Substitutions in a minibinder against a Stenotrophomonas CdiI protein

The target is a CdiI immunity protein domain-containing protein from Stenotrophomonas, or possibly one domain of it: MIDFDESADVAKTLAWYMSSFFEGCEEGFVADFMVFCWQTLDPGSVAATDLRGDLFDACAGQLRELLQSVEETCGPWSPPAFWKRYIEWADYATLFSIEDQREFAQHDPGYIEPAFSVFAFTGGQEMRAEAMTVLAGCAASSTKRASYVRSVIESRLRVEAFAVRTR

The starting binder, an 85-residue minibinder: MSPLAERFVEVWQRLFDLNLGYHFEARALVRRALASQDDGEAFNRAMEEAARRIREAAADDPEFVELFDEFAELLMELFRERRER

Modelled complex:
Amino acid sequence: MIDFDESADVAKTLAWYMSSFFEGCEEGFVADFMVFCWQTLDPGSVAATDLRGDLFDACAGQLRELLQSVEETCGPWSPPAFWKRYIEWADYATLFSIEDQREFAQHDPGYIEPAFSVFAFTGGQEMRAEAMTVLAGCAASSTKRASYVRSVIESRLRVEAFAVRTR
Amino acid sequence: MSPLAERFVEVWQRLFDLNLGYHFEARALVRRALASQDDGEAFNRAMEEAARRIREAAADDPEFVELFDEFAELLMELFRERRER
């Protein structure tokens, strides 16, 4: 399940994102870039892939710049706005309540990705149908963002399957 | 992949599955320890402190605590091997 990139692959991918990034980029691309940097910094990934220190520093710096710019450059209900809240919750414990996550999932009918988080963090009690739609969409994308979202949904499903087998 | 690396991946996946909230707390502590990754004594002290903090924060989930202790040992061993290359 966990997909570890080698340092050479990380360097190439980072260079591609940096060369493709510009003011006015599509918001989906910005979210993809944010999550790429964030997931490259995952402790498991760093350890397992022997990530070079200069690549670690580059991704950390780039993520910081992206997070700082979201409020000024992206819509408040956009993919980058959701991922800023999520990443700050995951890495810095900044509050991101279930109520706020629910609002992101429901605000824009064209953007239901946040249902993965509501589904996972309500123990599978909410937004199951939406999470399954999101999961199906992850197969069409090779980004770290899609891979992460898939891994969270699949983790919840594994936990459910184990609970059934152990009753 | 080496048996050590295979076990490391397995343990990290199981922590993710057990409790995503505690996994978030673990991530933050390990990320802090990684700032000292080139200083083996400092890194090991930081990982031992991370294990202590997780034992307190996740005390209601002893399986998570036991797995995080194993994760910390694996990580310290992986980084020791890296420094010796």
């Amino acid at each position: 399940m966990i997909d570890f990139d080698e340092s050479a692959d990380v360097a190439k991918t980072l260079a591609w994102y940096m060369s493709s990034f510009f003011e006015g980029c599509e918001e989906g691309f910005v979210a993809d870039f944010m999550v790429f940097c964030w997931q490259t910094l995952d402790p498991g990934s760093v350890a397992a892939t022997d990530l070079r220190g200069d690549l670690f520093d580059a991704c950390a710096g780039q993520l910081r710049e992206l997070l700082q710019s979201v409020e000024e450059t992206c819509g408040p209900w956009s993919p980058p706005a959701f991922w800023k809240r999520y990443i700050e919750w995951a890495d810095y414990a900044t509050l991101f309540s279930i109520e706020d996550q629910r609002e992101f999932a429901q605000h824009d009918p064209g953007y239901i990705e946040p249902a993965f988080s509501v589904f996972a963090f309500t123990g599978g009690q909410e937004m199951r149908a939406e999470a399954m739609t999101v999961l199906a969409g992850c197969a069409a994308s090779s980004t770290k963002r899609a891979s992460y979202v898939r891994s969270v949904i699949e983790s919840r499903l594994r936990v459910e399957a184990f609970a059934v087998r152990t009753r | 992949m080496s048996p050590l690396a295979e076990r490391f991946v397995e343990v990290w996946q199981r922590l993710f599955d057990l409790n995503l909230g505690y996994h978030f707390e673990a991530r933050a502590l390990v990320r802090r320890a990684l700032a000292s990754q080139d200083d083996g004594e400092a890194f090991n002290r930081a990982m031992e402190e991370a294990a202590r903090r997780i034992r307190e924060a996740a005390a209601d989930d002893p399986e998570f605590v036991e797995l995080f202790d194993e994760f910390a040992e694996l990580l310290m061993e992986l980084f020791r091997e890296r420094r010796e290359r």

The site is mostly helical. It includes the target's stretch from Trp38 to Leu51, with the acidic Asp42 and Asp50, a patch around Trp89, Asp91 and Phe121, and a helix face from Tyr148 to Val159. Every structure and binding effect here is computed, not measured. Each variant is built on and compared with the baseline, the best binder so far.

Does asparagine in place of both Phe16 and Arg27 make the binder bind better? No, predicted binding is worse. Phe16 rests against the target's Tyr148, Ser151, Val152 and Ser155, whereas Asn16 only hydrogen-bonds to Ser155. Asn27 loses arginine's salt bridges to the target's Asp42 and Asp91. Either loss could be responsible.

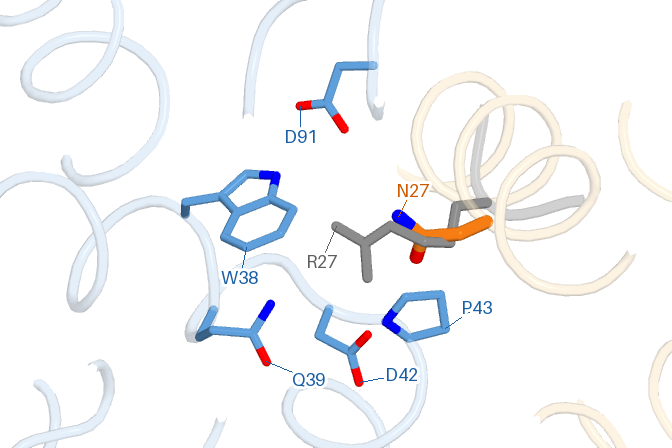
Asparagine (orange) in place of Arg27 (gray), with target residues including Asp42 and Asp91 in blue. The close-ups each come from a single predicted structure, whose polar contacts are dashed; the text counts only contacts that most of the models share.

With leucine in place of Phe24, does the binder hold on more or less avidly? More avidly, the prediction suggests, and this variant becomes the baseline. Phenylalanine touches the target's Tyr86, Trp89, Ala90 and Phe121, and leucine only Ala90, while binder Arg31 gains contact with target Leu41. Perhaps the smaller side chain lets the helix settle better.

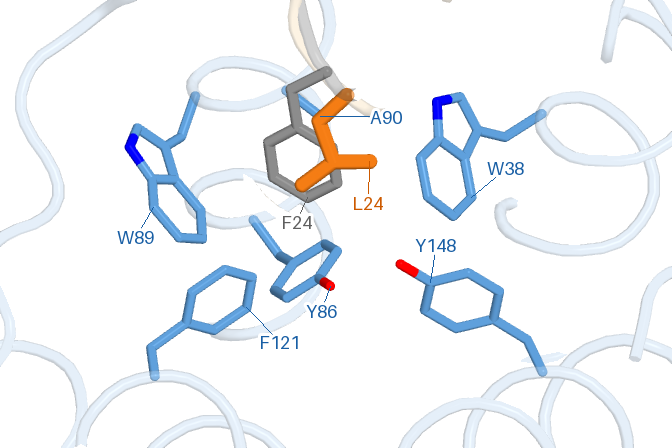
Leucine in place of Phe24, near target Tyr86, Trp89, Ala90 and Phe121.

What affinity change is expected from isoleucine in place of Arg27 and tyrosine in place of Arg82? A large predicted decrease. The arginines form salt bridges with the target's Asp42 and Asp50, respectively, which neither replacement can do. That is a plausible cause, but the variant cannot be placed reliably on the target, so its contacts are unknown.

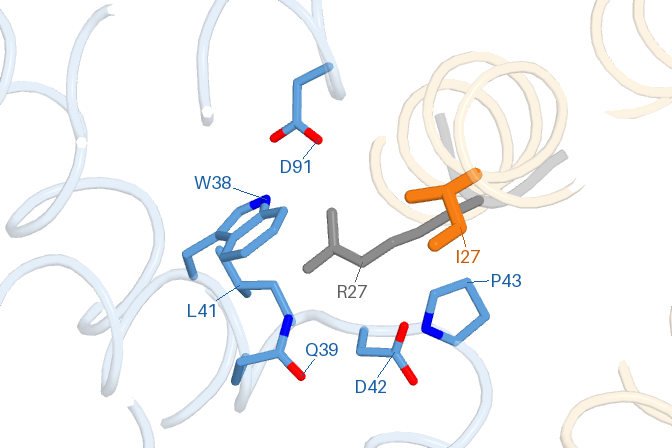
Isoleucine in place of Arg27, near target Trp38, Asp42 and Pro43.

Is glutamine in place of Asp17 a gain-of-affinity substitution? No, it reduces computed affinity. Aspartate hydrogen-bonds to the target's Ser155 and pairs with its positive Arg158. Neutral glutamine merely leans on Arg158, and a new contact between binder Leu24 and target Phe121 apparently does not compensate.

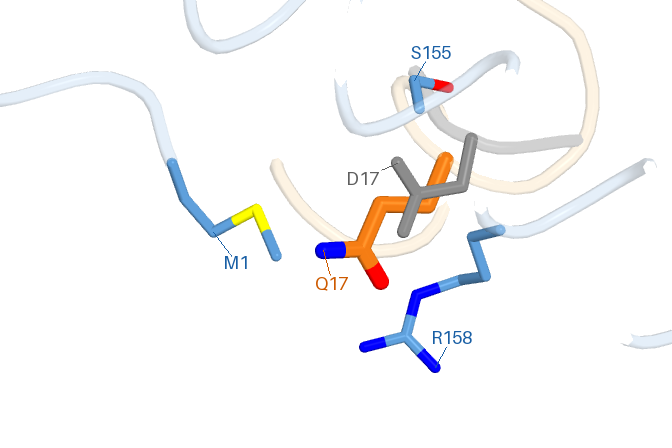
Glutamine in place of Asp17, near target Ser155 and Arg158.

Could arginine in place of His23 boost binding? No, it is predicted to reduce binding sharply. Histidine only grazes the target's Ile2 and Asp42, and arginine finds no lasting partner. Contacts shift elsewhere, with binder Leu78 leaving target Ala47, but they do not explain so large a drop.

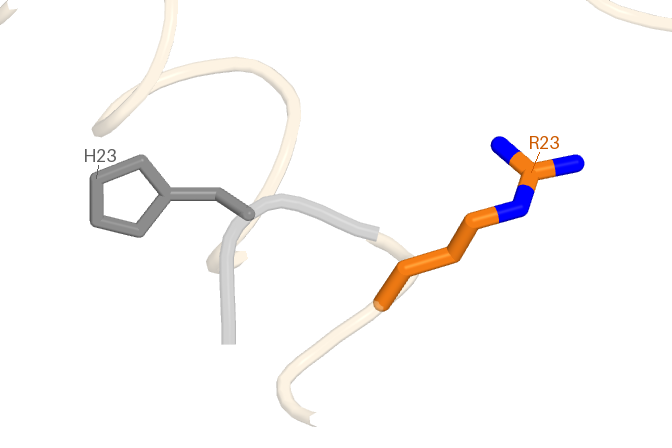
Arginine in place of His23, with the old binder overlaid on the new pose.

Does lysine in place of Glu25 compromise binding? It doesn't; it strengthens modelled binding, and Lys25 joins the baseline. Neither residue touches the target consistently, so contacts offer no explanation. Trading a negative charge for a positive one may suit this acidic site from a distance.

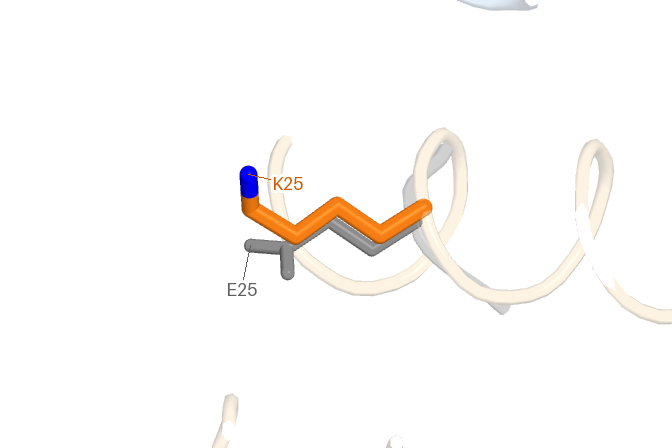
Lysine in place of Glu25, with no target residue close enough to draw.

Does lysine in place of Ser36 improve binding? No, predicted binding stays about the same, and the baseline keeps serine. Neither side chain engages the target from this spot on the binder's second helix, so added positive charge does not seem to help everywhere. Binder Arg82 also stops packing against target Asp50.

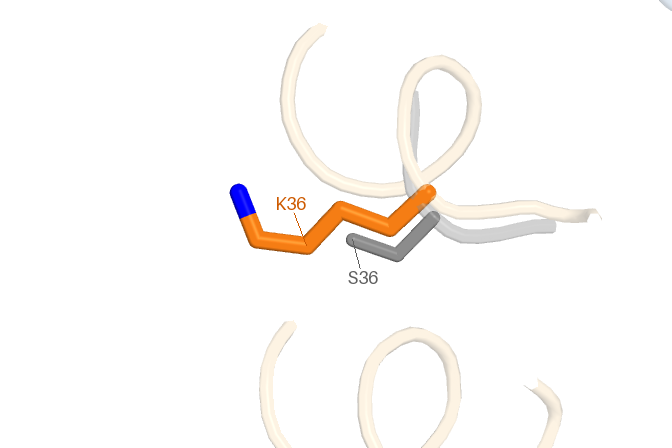
Lysine in place of Ser36, with no target residue nearby.

With arginine in place of Ala28, is binding more or less avid? Less avid, according to the prediction. Both residues lie against the target's Asp91, but arginine forms no salt bridge with it, and binder Leu24 loses contact with target Trp38. The longer side chain may crowd this spot.

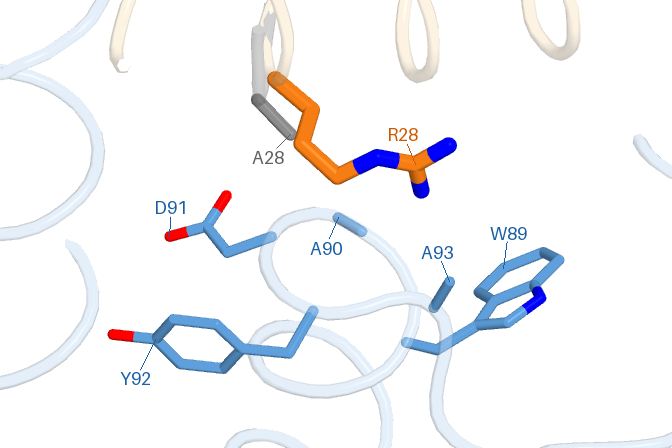
Arginine in place of Ala28, near target Ala90, Asp91 and Tyr92.

What is the expected affinity change for valine in place of Leu24? A large computed decrease. Leucine meets the target's Trp38 and Ala90, while valine meets Trp89 and Ala90. Binder Leu20 also parts from target Val152, and binder Arg27 loses its hydrogen bond to target Gln39. Valine, shorter and branched near the backbone, may seat the helix differently.

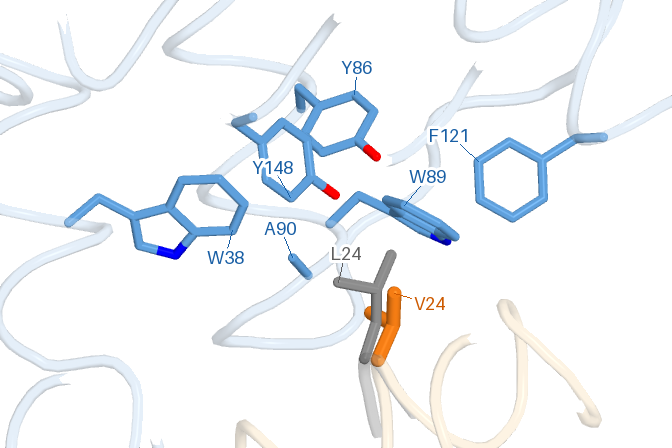
Valine in place of Leu24, near target Trp38, Trp89 and Ala90.

Do phenylalanine in place of Leu24 and serine in place of Ala28 bring a gain in affinity? No, predicted affinity falls steeply. The ring again reaches the target's Tyr86, Trp89 and Phe121, and serine stays against its Asp91. Binder Arg27 gains a salt bridge to Asp91 but loses its hydrogen bond to target Gln39. Wider contact need not mean better fit, though the two substitutions cannot be separated here.

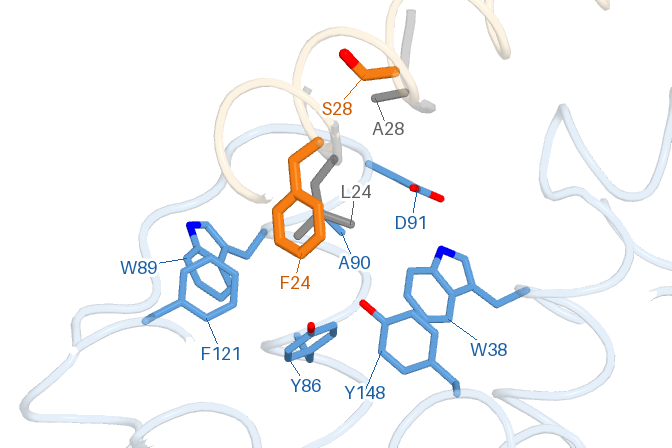
Phenylalanine in place of Leu24 and serine in place of Ala28, near target Trp89, Asp91 and Phe121.

Could valine in place of Phe8 and methionine in place of Phe79 boost binding? Yes, a boost is predicted, and both enter the baseline. Val8 keeps the target's Ala47 but lets go of its Pro43, and Met79 gives up target Val46. Meanwhile binder Val9 reaches target Ala48, and binder Arg82 hydrogen-bonds to the backbone of Val46. Less bulk may allow a closer approach, although neither substitution can be credited alone.

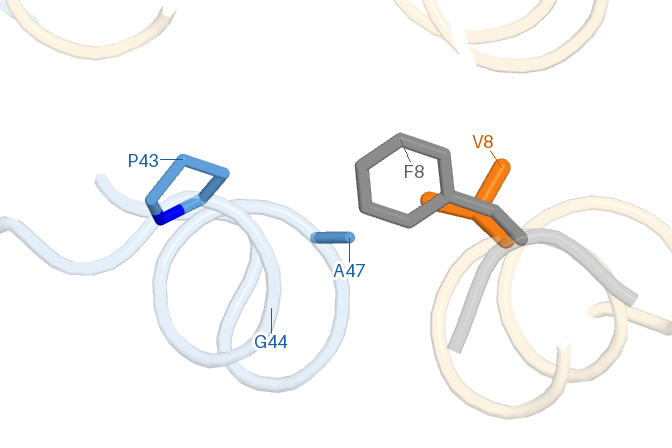
Valine in place of Phe8, near target Pro43, Gly44 and Ala47.

On this baseline, does glutamine in place of Asp17 compromise binding? No, modelled binding is about the same, and Asp17 stays. This time glutamine hydrogen-bonds to the target's Ser155 and Arg158, which may offset the lost salt bridge. A substitution's effect can depend on the rest of the binder.

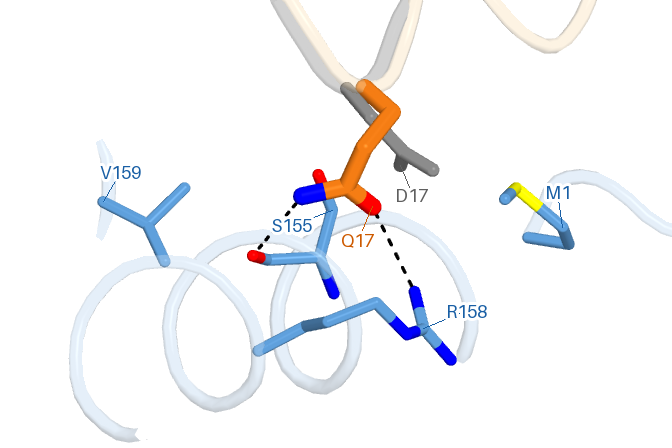
Glutamine in place of Asp17, near target Ser155, Arg158 and Val159.

Do glycine in place of Ala35 and lysine in place of Ser36 make binding better? No, computed binding hardly moves, and neither is kept. Position 35 only brushes the target's Phe56 before and after, and position 36 has no regular partner.

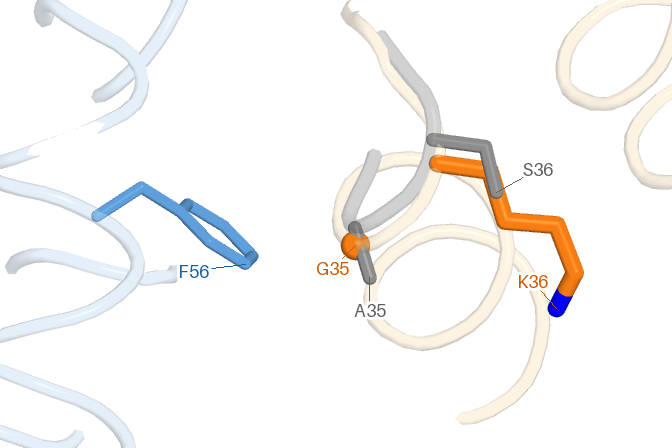
Glycine in place of Ala35 and lysine in place of Ser36, with target Phe56.

With arginine in place of Gly21, does the binder bind more or less avidly? Apparently neither; predicted binding looks unchanged, and glycine remains. Arginine packs against the target's Phe121, which glycine scarcely reaches, but the added contact brings no evident benefit.

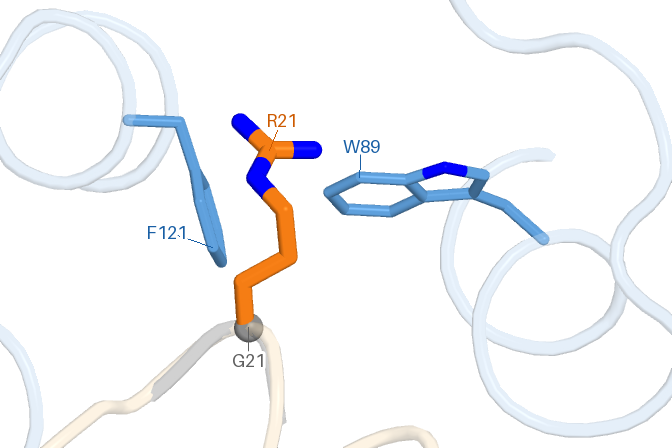
Arginine in place of Gly21, near target Trp89 and Phe121.

What should happen to affinity with valine in place of Leu20 and aspartate in place of Leu24? A decrease is expected. Val20 keeps the target's Phe121 but loses its Val152, while Asp24 leaves Phe121 and barely reaches target Ala90. Binder Arg27 also loses its hold on target Trp38. A shorter side chain and a charge probably cover this hydrophobic patch poorly.

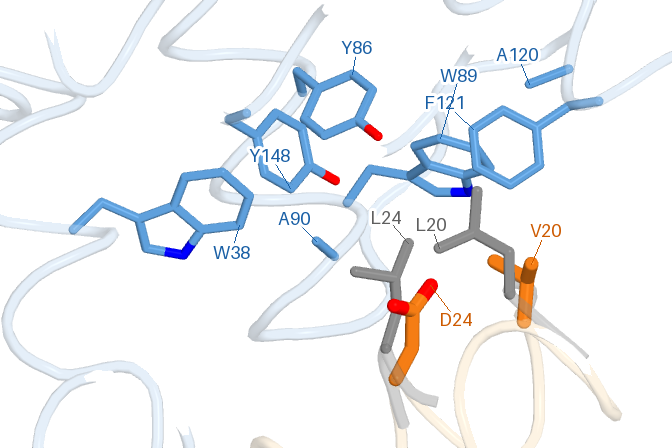
Valine in place of Leu20 and aspartate in place of Leu24, near target Trp38, Ala90 and Phe121.

Do lysine in place of Ser36 and arginine in place of Glu70 raise affinity? No, modelled affinity is essentially unchanged, so the baseline stands. Neither position makes lasting contact with the target, before or after.

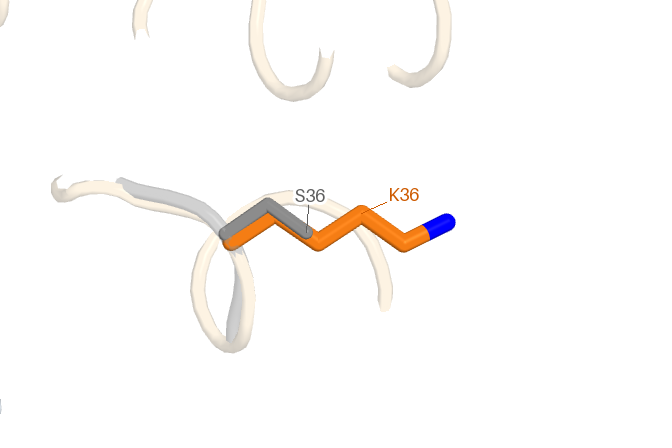
Lysine in place of Ser36, with no target residue within drawing range.

Could phenylalanine in place of Leu24 and tryptophan in place of Val30 strengthen binding? No, they are predicted to weaken it. Phe24 adds the target's Tyr86 and Trp89, and Trp30 spreads from its Pro43 onto Leu41, Asp42 and Val46. However, binder Trp12, Leu20 and Arg27 lose contacts with target Gly44, Val152 and Gln39, respectively. The large rings may displace their neighbours.

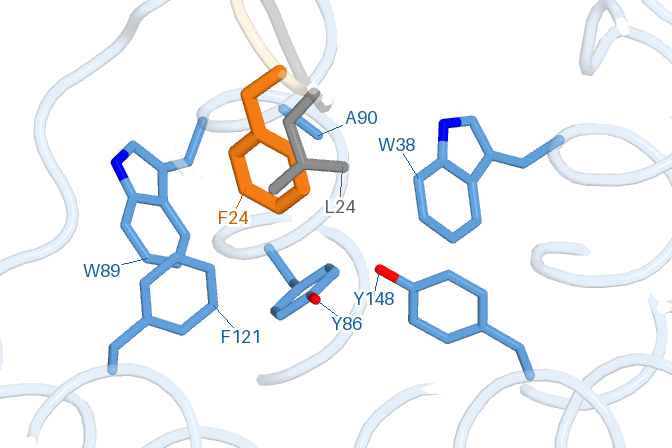
Phenylalanine in place of Leu24, near target Tyr86, Trp89, Ala90 and Phe121.

The best design overall carries Val8, Leu24, Lys25 and Met79. It is predicted to bind far better than the start, with a confidently modelled interface: MSPLAERVVEVWQRLFDLNLGYHLKARALVRRALASQDDGEAFNRAMEEAARRIREAAADDPEFVELFDEFAELLMELMRERRER

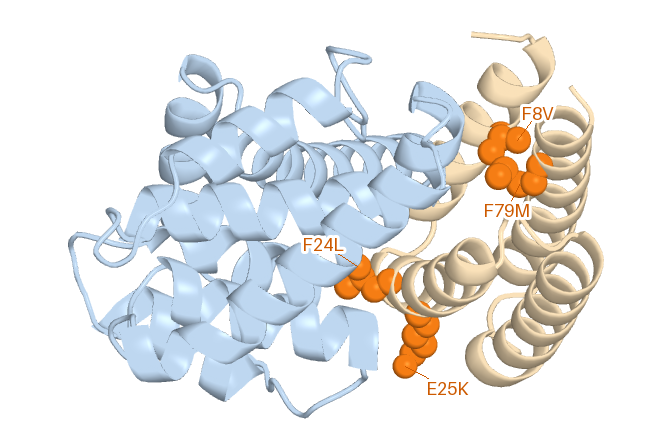
The final complex, with the target pale blue, the binder pale orange and side chains that differ from the start as orange spheres.

What does this target want from a binder? The predictions favor arginines facing its acids: binder Arg27 at target Asp42, Arg31 at Asp91, and Arg82 and Arg85 at Asp50. They also favor a polar partner for target Ser155 and Arg158, most consistently Asp17. Hydrophobic binder residues carry much of the rest, with Trp12, Val30 and Leu34 around target Pro43, Phe16 and Leu20 on target Val152, and Leu24 on target Ala90 and Phe121.

Within the binder, fit seems to matter more than bulk. The predictions prefer leucine at 24, alanine at 28, Val8 together with Met79, and lysine at 25, while extra positive charge at 21, 36 or 70 makes little difference. They argue against phenylalanine or valine at 24 and arginine at 23 or 28. Judging only from paired substitutions, they also disfavor aspartate at 24 and removing the arginines that form salt bridges.